# Reshaping a minibinder against the toxin HicA

A tyrosine on a helix of the bacterial toxin HicA is the landmark of this binding site, with side chains from two helices of a 68-residue minibinder gathered around its ring.

Target sequence: MKGMESRIARIKANPSGVKFIELAKICTFYFGPPRHDSGSHHIYSMPWQGDPRINIQRNNNGMAKFYQVKQVVAALDKLEEMNRD

Starting binder: SLLERLIEIAIAAVLAAKTIEEFNRAVQLKNKITELLKEAGVSESELDYFSDIVDPYANEWMKKMEQQ

Backbone model:
Amino acid sequence: MKGMESRIARIKANPSGVKFIELAKICTFYFGPPRHDSGSHHIYSMPWQGDPRINIQRNNNGMAKFYQVKQVVAALDKLEEMNRD
Amino acid sequence: SLLERLIEIAIAAVLAAKTIEEFNRAVQLKNKITELLKEAGVSESELDYFSDIVDPYANEWMKKMEQQ
């Protein structure tokens, strides 16, 4: 999807400036609905065993945590590699 | 307290990580502790306290990795 690719490019360019809701939209689109959703804490199932695994949490100001954004980017990269021939 | 010991354990794992694989394992440990605390009925404010103390160490680790 063009829209999701653009969203991914934005989070890669500025991982510290990512809103939690934006990160959650990306995760849900690519990995499905979260296994747990307590409002500020989403846990996603990955299509692989082991790392990376994705838990995302909202900061008090509605932003995602920097290291979790980086982990989502890594998971998206791994997903793309798995989907190649 | 148990919560403070779990914080110390999670921080120690992050600080000991020298590779991205070790860092991912440290984050897995933090995430598992979070899940167990949720299952035990720990309040959202206590879960936030745990994360607010641990996560800055993970942020700093990732920033240092990017400098290399």
């Amino acid at each position: 999807m063009k829209g999701m690719e653009s969203r991914i490019a934005r989070i890669k360019a500025n991982p510290s400036g990512v809103k939690f809701i934006e990160l959650a939209k990306i995760c849900t689109f690519y990995f499905g609905p979260p296994r747990h959703d307590s409002g500020s804490h989403h846990i996603y199932s990955m299509p692989w065993q082991g790392d990376p695994r994705i838990n995302i949490q909202r900061n008090n100001n509605g932003m995602a945590k920097f290291y979790q954004v980086k982990q989502v980017v890594a998971a998206l990269d791994k997903l793309e590699e798995m989907n190649r021939d | 307290s148990l919560l403070e010991r779990l914080i110390e354990i999670a921080i120690a794992a992050v600080l000991a990580a020298k590779t991205i694989e070790e860092f991912n394992r440290a984050v897995q440990l933090k995430n598992k502790i979070t899940e167990l605390l949720k299952e035990a009925g720990v309040s959202e404010s206590e879960l936030d306290y745990f994360s607010d103390i641990v996560d800055p160490y993970a942020n700093e680790w990732m920033k240092k990795m990017e400098q290399q």

All structures and outcomes here come from computation, not from laboratory measurement.

The tyrosine is target Tyr67. The binder's second and third helices meet it and reach across the neighboring strands and loops. Each round alters the working design, meaning the best one so far. Residues belong to the binder unless identified as the target's.

## Round 1: Ala58 to Leu and Asn59 to Glu

In the third helix, Ala58 rests against target Tyr67, while Asn59 hydrogen-bonds to that tyrosine's backbone. This variant is predicted to be strongly affinity-enhancing, and it becomes the working design.

Leu58 and Glu59 both lie against the tyrosine, while Phe23 and Val27 lose contact with it. Gln28 and Lys32 gain contacts with target Arg53. Leucine may cover the aromatic ring better than alanine, but neither change can be credited alone.

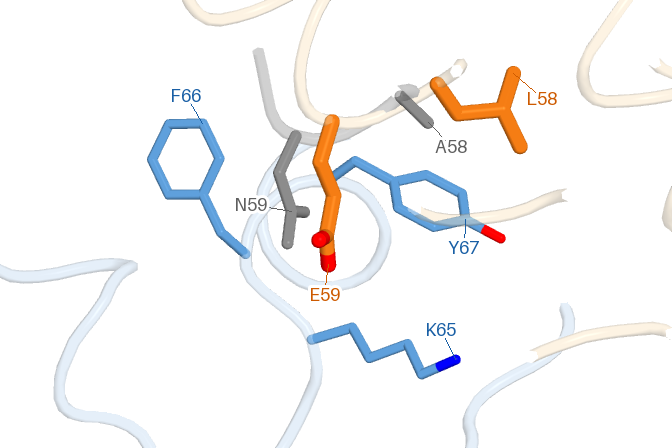
Ala58 to Leu and Asn59 to Glu, with old side chains gray, new ones orange, and target Lys65, Phe66 and Tyr67 blue. The close-ups each come from a single predicted structure, whose polar contacts are dashed; a bond that most other predictions lack is treated as absent in the text.

## Round 2: Glu59 to Phe

The newly placed Glu59 leans on target Tyr67. With phenylalanine there, the binder is predicted to hold the target far less firmly, so Glu59 stays.

No reliable bound arrangement emerges. A rigid ring may be too bulky for a position that accommodates asparagine and glutamate, even with aromatic neighbors on the target.

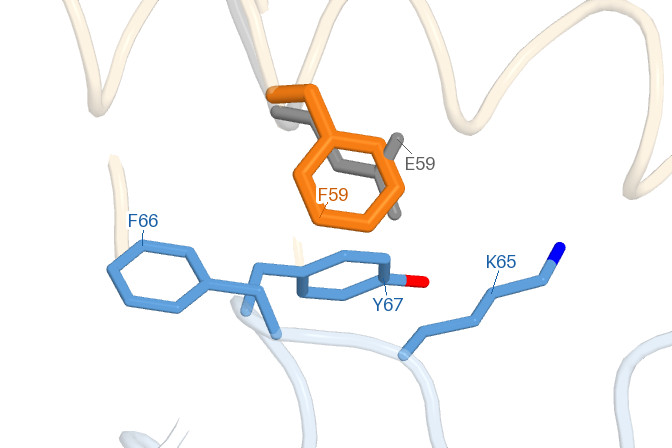
Glu59 to Phe, overlaid on the earlier design's pose, beside target Lys65, Phe66 and Tyr67.

## Round 3: Glu39 to Leu and Asp55 to Thr

Glu39, in the second helix, touches target His36. Asp55, in the third, forms a salt bridge with target Lys65 and a hydrogen bond with target Tyr67. The prediction flags a possible large affinity loss, and both changes are dropped.

The variant cannot be placed on HicA with confidence. Threonine lacks the charge for the salt bridge, a plausible cost, though the leucine could also contribute.

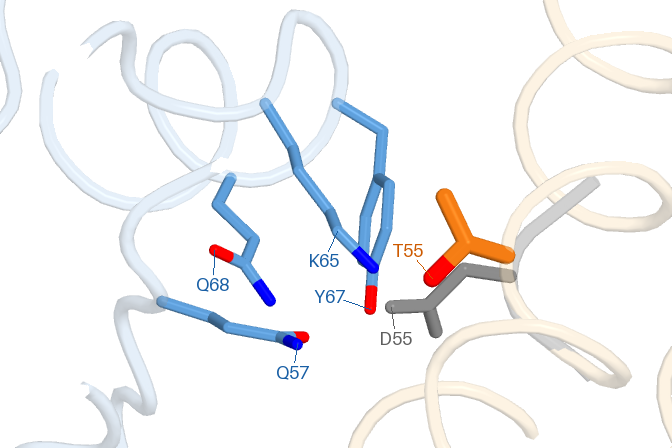
Asp55 to Thr, overlaid on the earlier design's pose, with target Gln57, Lys65, Tyr67 and Gln68.

## Round 4: Asn31 to Asp and Glu66 to Phe

Asn31, midway along the second helix, hydrogen-bonds to target Asn55 and the backbone of target Arg53. Glu66, near the binder's end, forms a salt bridge with target Lys70. The pair is computed to be sharply affinity-lowering and is set aside.

Asp31 only grazes its former partners, and Phe66 trades the salt bridge for contact with target Phe66. Aspartate lacks the amide that lets asparagine donate hydrogen bonds, which may matter beside a strand, but either change could be responsible.

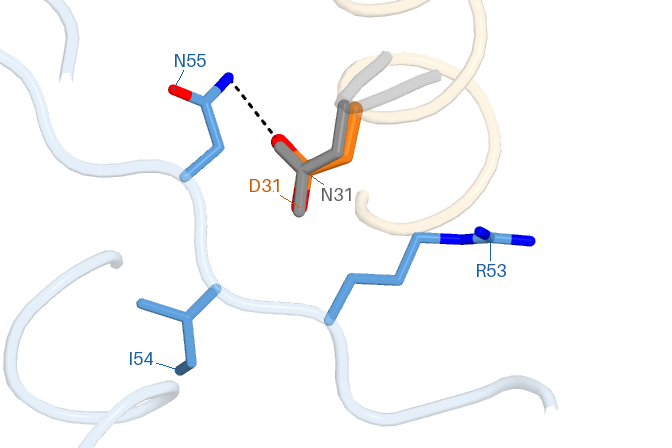
Asn31 to Asp beside target Arg53, Ile54 and Asn55.

## Round 5: Pro56 to Ala

Pro56 sits within the third helix and has no lasting contact with HicA. With alanine, the binder is predicted to hold the target more firmly, and this change joins the working design.

Ala56 has no lasting contact either, but Val27 returns to target Tyr67, and hydrogen bonds appear from Glu39 to target His36 and from Asp48 to target Ser40. Proline interrupts a helix's backbone hydrogen bonding, so alanine probably allows a more regular helix that presents other side chains better.

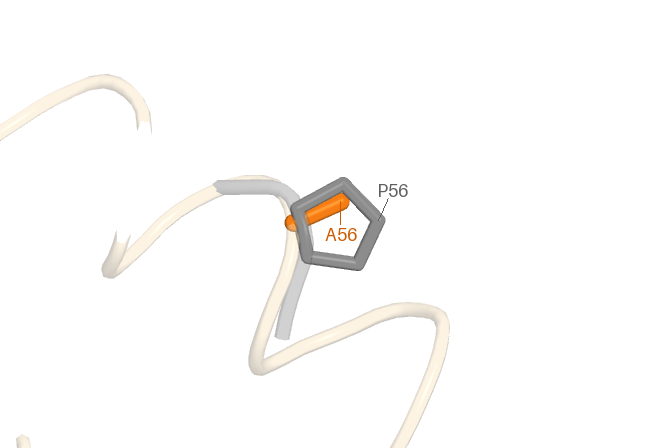
Pro56 to Ala, with no target residue near enough to draw.

## Round 6: Asp48 to Asn

Asp48, early in the third helix, hydrogen-bonds to target Ser40, His41 and Gln57. The prediction flags this change as possibly neutral for affinity, and the working design keeps aspartate.

Asn48 retains the bonds to target Ser40 and His41 but loses the one to target Gln57. The two side chains have nearly the same shape, which suggests that the charge is dispensable here.

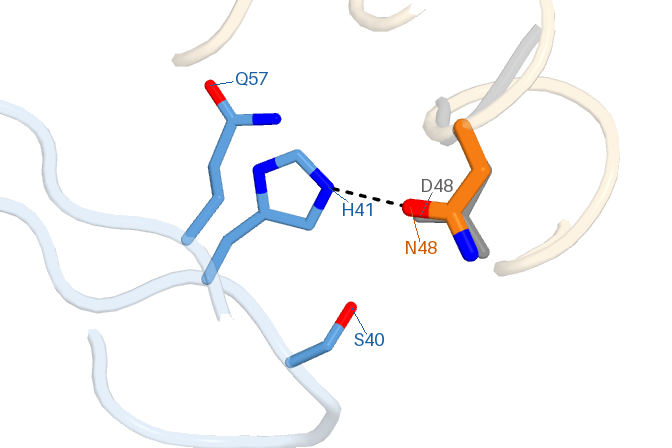
Asp48 to Asn with target Ser40, His41 and Gln57.

## Round 7: Phe23 to Leu

Phe23, in the second helix, only brushes target Gln71. The leucine variant is predicted to be strongly affinity-lowering, so Phe23 remains.

Leu23 makes no persistent contact with HicA. Across the binder, Glu59 loses its hydrogen bond to the backbone of target Phe66, and Met62 leaves target Lys70. Direct contacts at position 23 do not explain the result; perhaps the ring braces the binder's own helices.

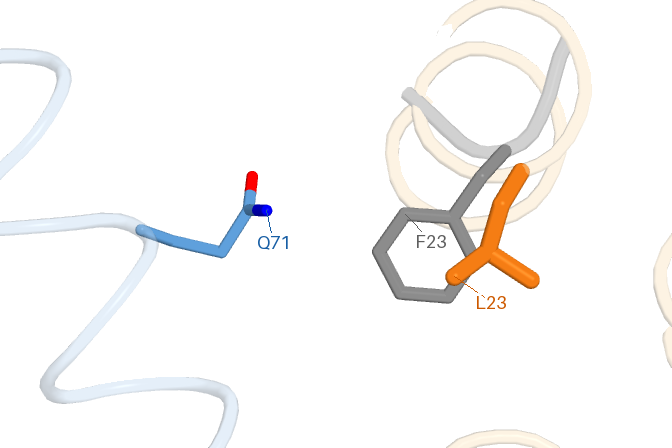
Phe23 to Leu near target Gln71.

## Round 8: Asp48 to Gln

This change lengthens and neutralizes the side chain that bonds to target Ser40, His41 and Gln57. With it, the binder is expected to grip HicA much less firmly, and Asp48 stays.

Of those partners, Gln48 keeps only the serine, while Lys32, Lys38 and Glu39 lose hydrogen bonds to target loops. Since neutral asparagine is tolerated, the likely problem is length: an extra methylene may push the amide out of register.

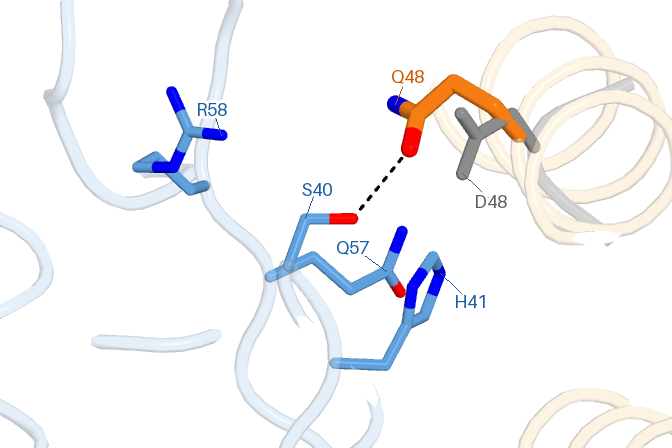
Asp48 to Gln with target Ser40, His41, Gln57 and Arg58.

## Round 9: Glu44 to Lys

At the start of the third helix, Glu44 lies against target Gly39 and hydrogen-bonds to the backbone of target Ser40. The computed outcome flags a possible steep drop in affinity, and the change is discarded.

Lys44 hardly reaches the serine, and Asp48 and Asp52 lose hydrogen bonds, although Lys30 gains one to target Gln57. A carboxylate can accept a hydrogen bond from a backbone NH, whereas lysine's charged tip cannot, so an anchor on this loop is probably lost.

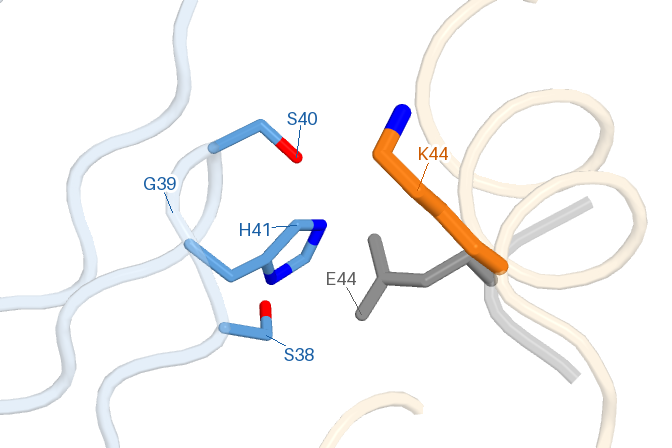
Glu44 to Lys beside target Ser38, Gly39, Ser40 and His41.

## Round 10: Glu44 to Arg

Arginine now replaces the same glutamate, which meets target Gly39 and Ser40. This variant is modelled as strongly affinity-lowering, so Glu44 is retained.

Arg44 merely skims the loop, Lys38 loses its bond to the backbone of target Ser38, and Glu39 parts from target His36. Like lysine, arginine is a long, positive donor, reinforcing the inference that this loop prefers an acceptor.

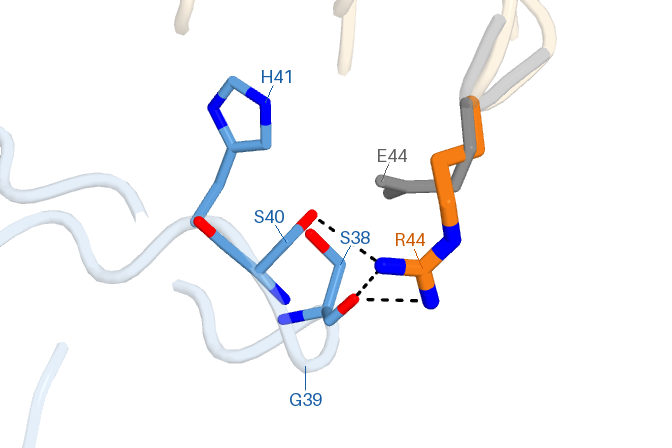
Glu44 to Arg beside target Ser38, Gly39, Ser40 and His41.

## Round 11: Leu47 to Gln

Leu47, in the third helix, sits against target His41. With glutamine, the binder is predicted to hold the target far more loosely, and the leucine stays.

Gln47 finds no stable partner on HicA. Thr34 and Lys38 now touch the histidine, while Asn31, Lys38 and Glu39 lose hydrogen bonds. Leucine probably gives the ring a nonpolar surface that a polar amide replaces poorly.

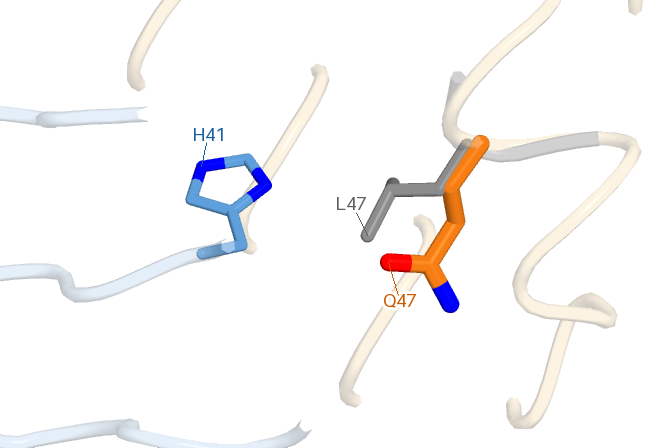
Leu47 to Gln next to target His41.

## Round 12: Asn24 to Arg and Asp55 to Ala

Asn24, in the second helix, hydrogen-bonds to target Gln71, while Asp55 engages target Lys65 and Tyr67. The combination is predicted to be strongly affinity-lowering and is not carried forward.

The binder adopts a different pose. Arg24 bonds to the backbone of target Pro33 and sits near the like charge of target Arg35, while Ala55 touches target Phe29. Removing the aspartate may release the original site, but as in round 3, a second change clouds the cause.

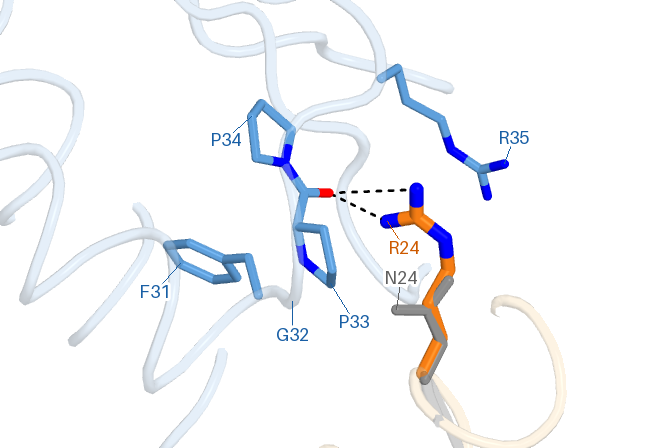
Asn24 to Arg, with the old binder overlaid on the new pose, near target Phe31, Gly32, Pro33, Pro34 and Arg35.

## Round 13: Val27 to Tyr and Glu59 to Trp

Val27 nestles against target Tyr67 and Gln71. Glu59 touches target Phe66 and Tyr67 and bonds to the former's backbone. The prediction flags a possible major affinity loss, leaving the working design unchanged.

No trustworthy pose is found. Large rings may overcrowd the target's tyrosine, consistent with round 2, though the two changes cannot be separated.

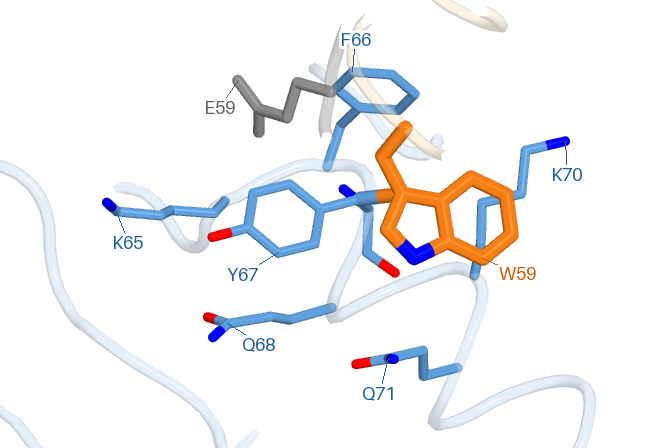
Glu59 to Trp with target Lys65, Phe66, Tyr67, Gln68, Lys70 and Gln71.

## Round 14: Lys30 to Arg and Asp48 to Phe

Lys30 hydrogen-bonds to target Tyr67, and Asp48 to target Ser40, His41 and Gln57. With both changes, the binder is expected to hold HicA far less firmly, so neither is kept.

Arg30 preserves the tyrosine bond and adds one to target Gln57, but approaches the positive target Lys65. Phe48 makes only glancing contact. Charge repulsion, a bulky ring in a compact polar site, or both could account for the result.

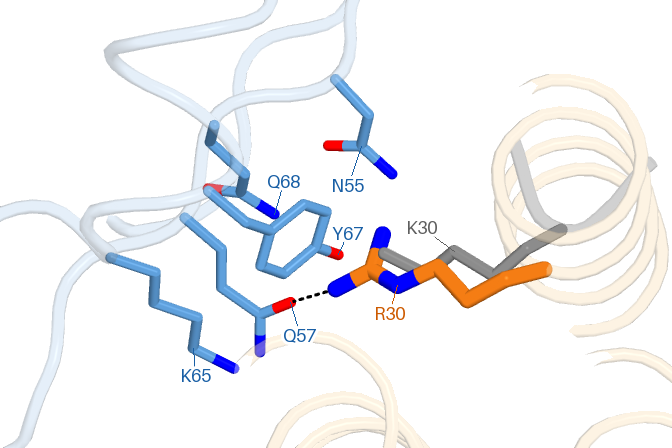
Lys30 to Arg among target Asn55, Gln57, Lys65, Tyr67 and Gln68.

## Round 15: Glu39 to Lys

Glu39 rests against target His36 and hydrogen-bonds to it. The lysine variant is predicted to be affinity-lowering, and glutamate stays.

Lys39 still touches the histidine but loses the bond, and Asp48 loses its bond to target Ser40. The new positive charge also sits close to target Arg35, which probably repels it.

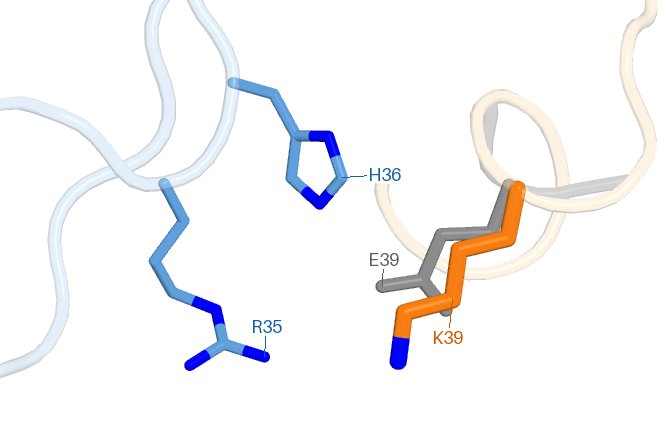
Glu39 to Lys beside target Arg35 and His36.

## Round 16: Gln28 to Tyr and Glu44 to Arg

Gln28 touches target Pro52 and bonds to the backbone of target Arg53, while Glu44 meets target Gly39 and Ser40. The prediction flags a possible large loss of affinity, and the pair is dropped.

Tyr28 has no sustained contact with HicA, Arg44 scarcely meets the loop, and Asn31 and Lys32 lose hydrogen bonds. Arg44 alone fares very poorly in round 10, so the tyrosine's own effect is uncertain.

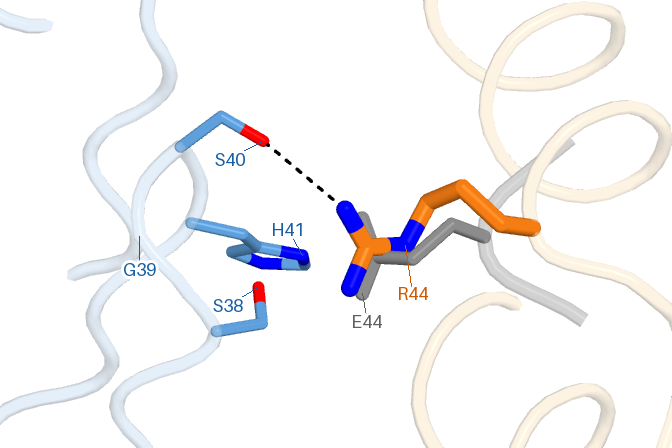
Glu44 to Arg with target Ser38, Gly39, Ser40 and His41.

## What HicA wants from a binder

The best design overall comes from round 5 and carries Pro56 to Ala, Ala58 to Leu and Asn59 to Glu. It is predicted to bind far better than the starting binder, with a confidently modelled interface.

Final binder: SLLERLIEIAIAAVLAAKTIEEFNRAVQLKNKITELLKEAGVSESELDYFSDIVDAYLEEWMKKMEQQ

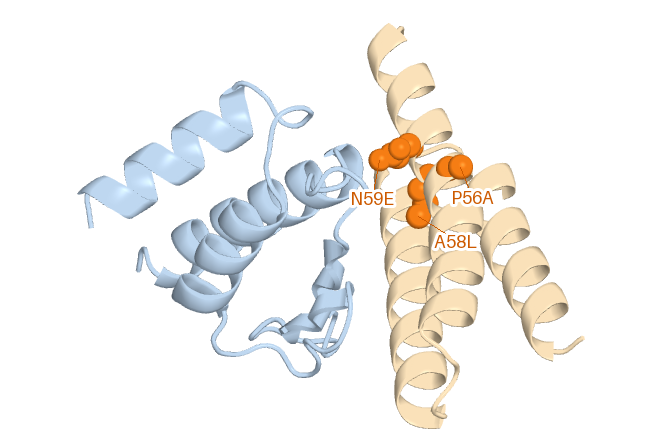
The whole final complex, with the target pale blue, the binder pale orange, and side chains that differ from the start as orange spheres.

Around target Tyr67, the predictions favor nonaromatic packing from Val27, Leu58, Glu59 and Met62, with hydrogen bonds from Lys30 and Asp55. Along the target's strands, the favored design uses the amides of Gln28 and Asn31. It meets the target's positive charges with acids: Glu35 pairs with target Arg35 and Arg53, Asp52 and Asp55 with target Lys65, and Glu66 with target Lys70. Most of these roles rest on modelled contacts or paired changes.

Single changes give clearer guidance near target His36 through His41. There the predictions favor glutamate at binder positions 39 and 44, nonpolar leucine at 47, and a short polar side chain, aspartate or asparagine, at 48. They also favor Phe23 and Ala56, which probably support the binder's shape.

They argue against positive charges at 39 or 44, a longer side chain at 48, aromatic bulk at 59, glutamine at 47, leucine at 23 and proline at 56.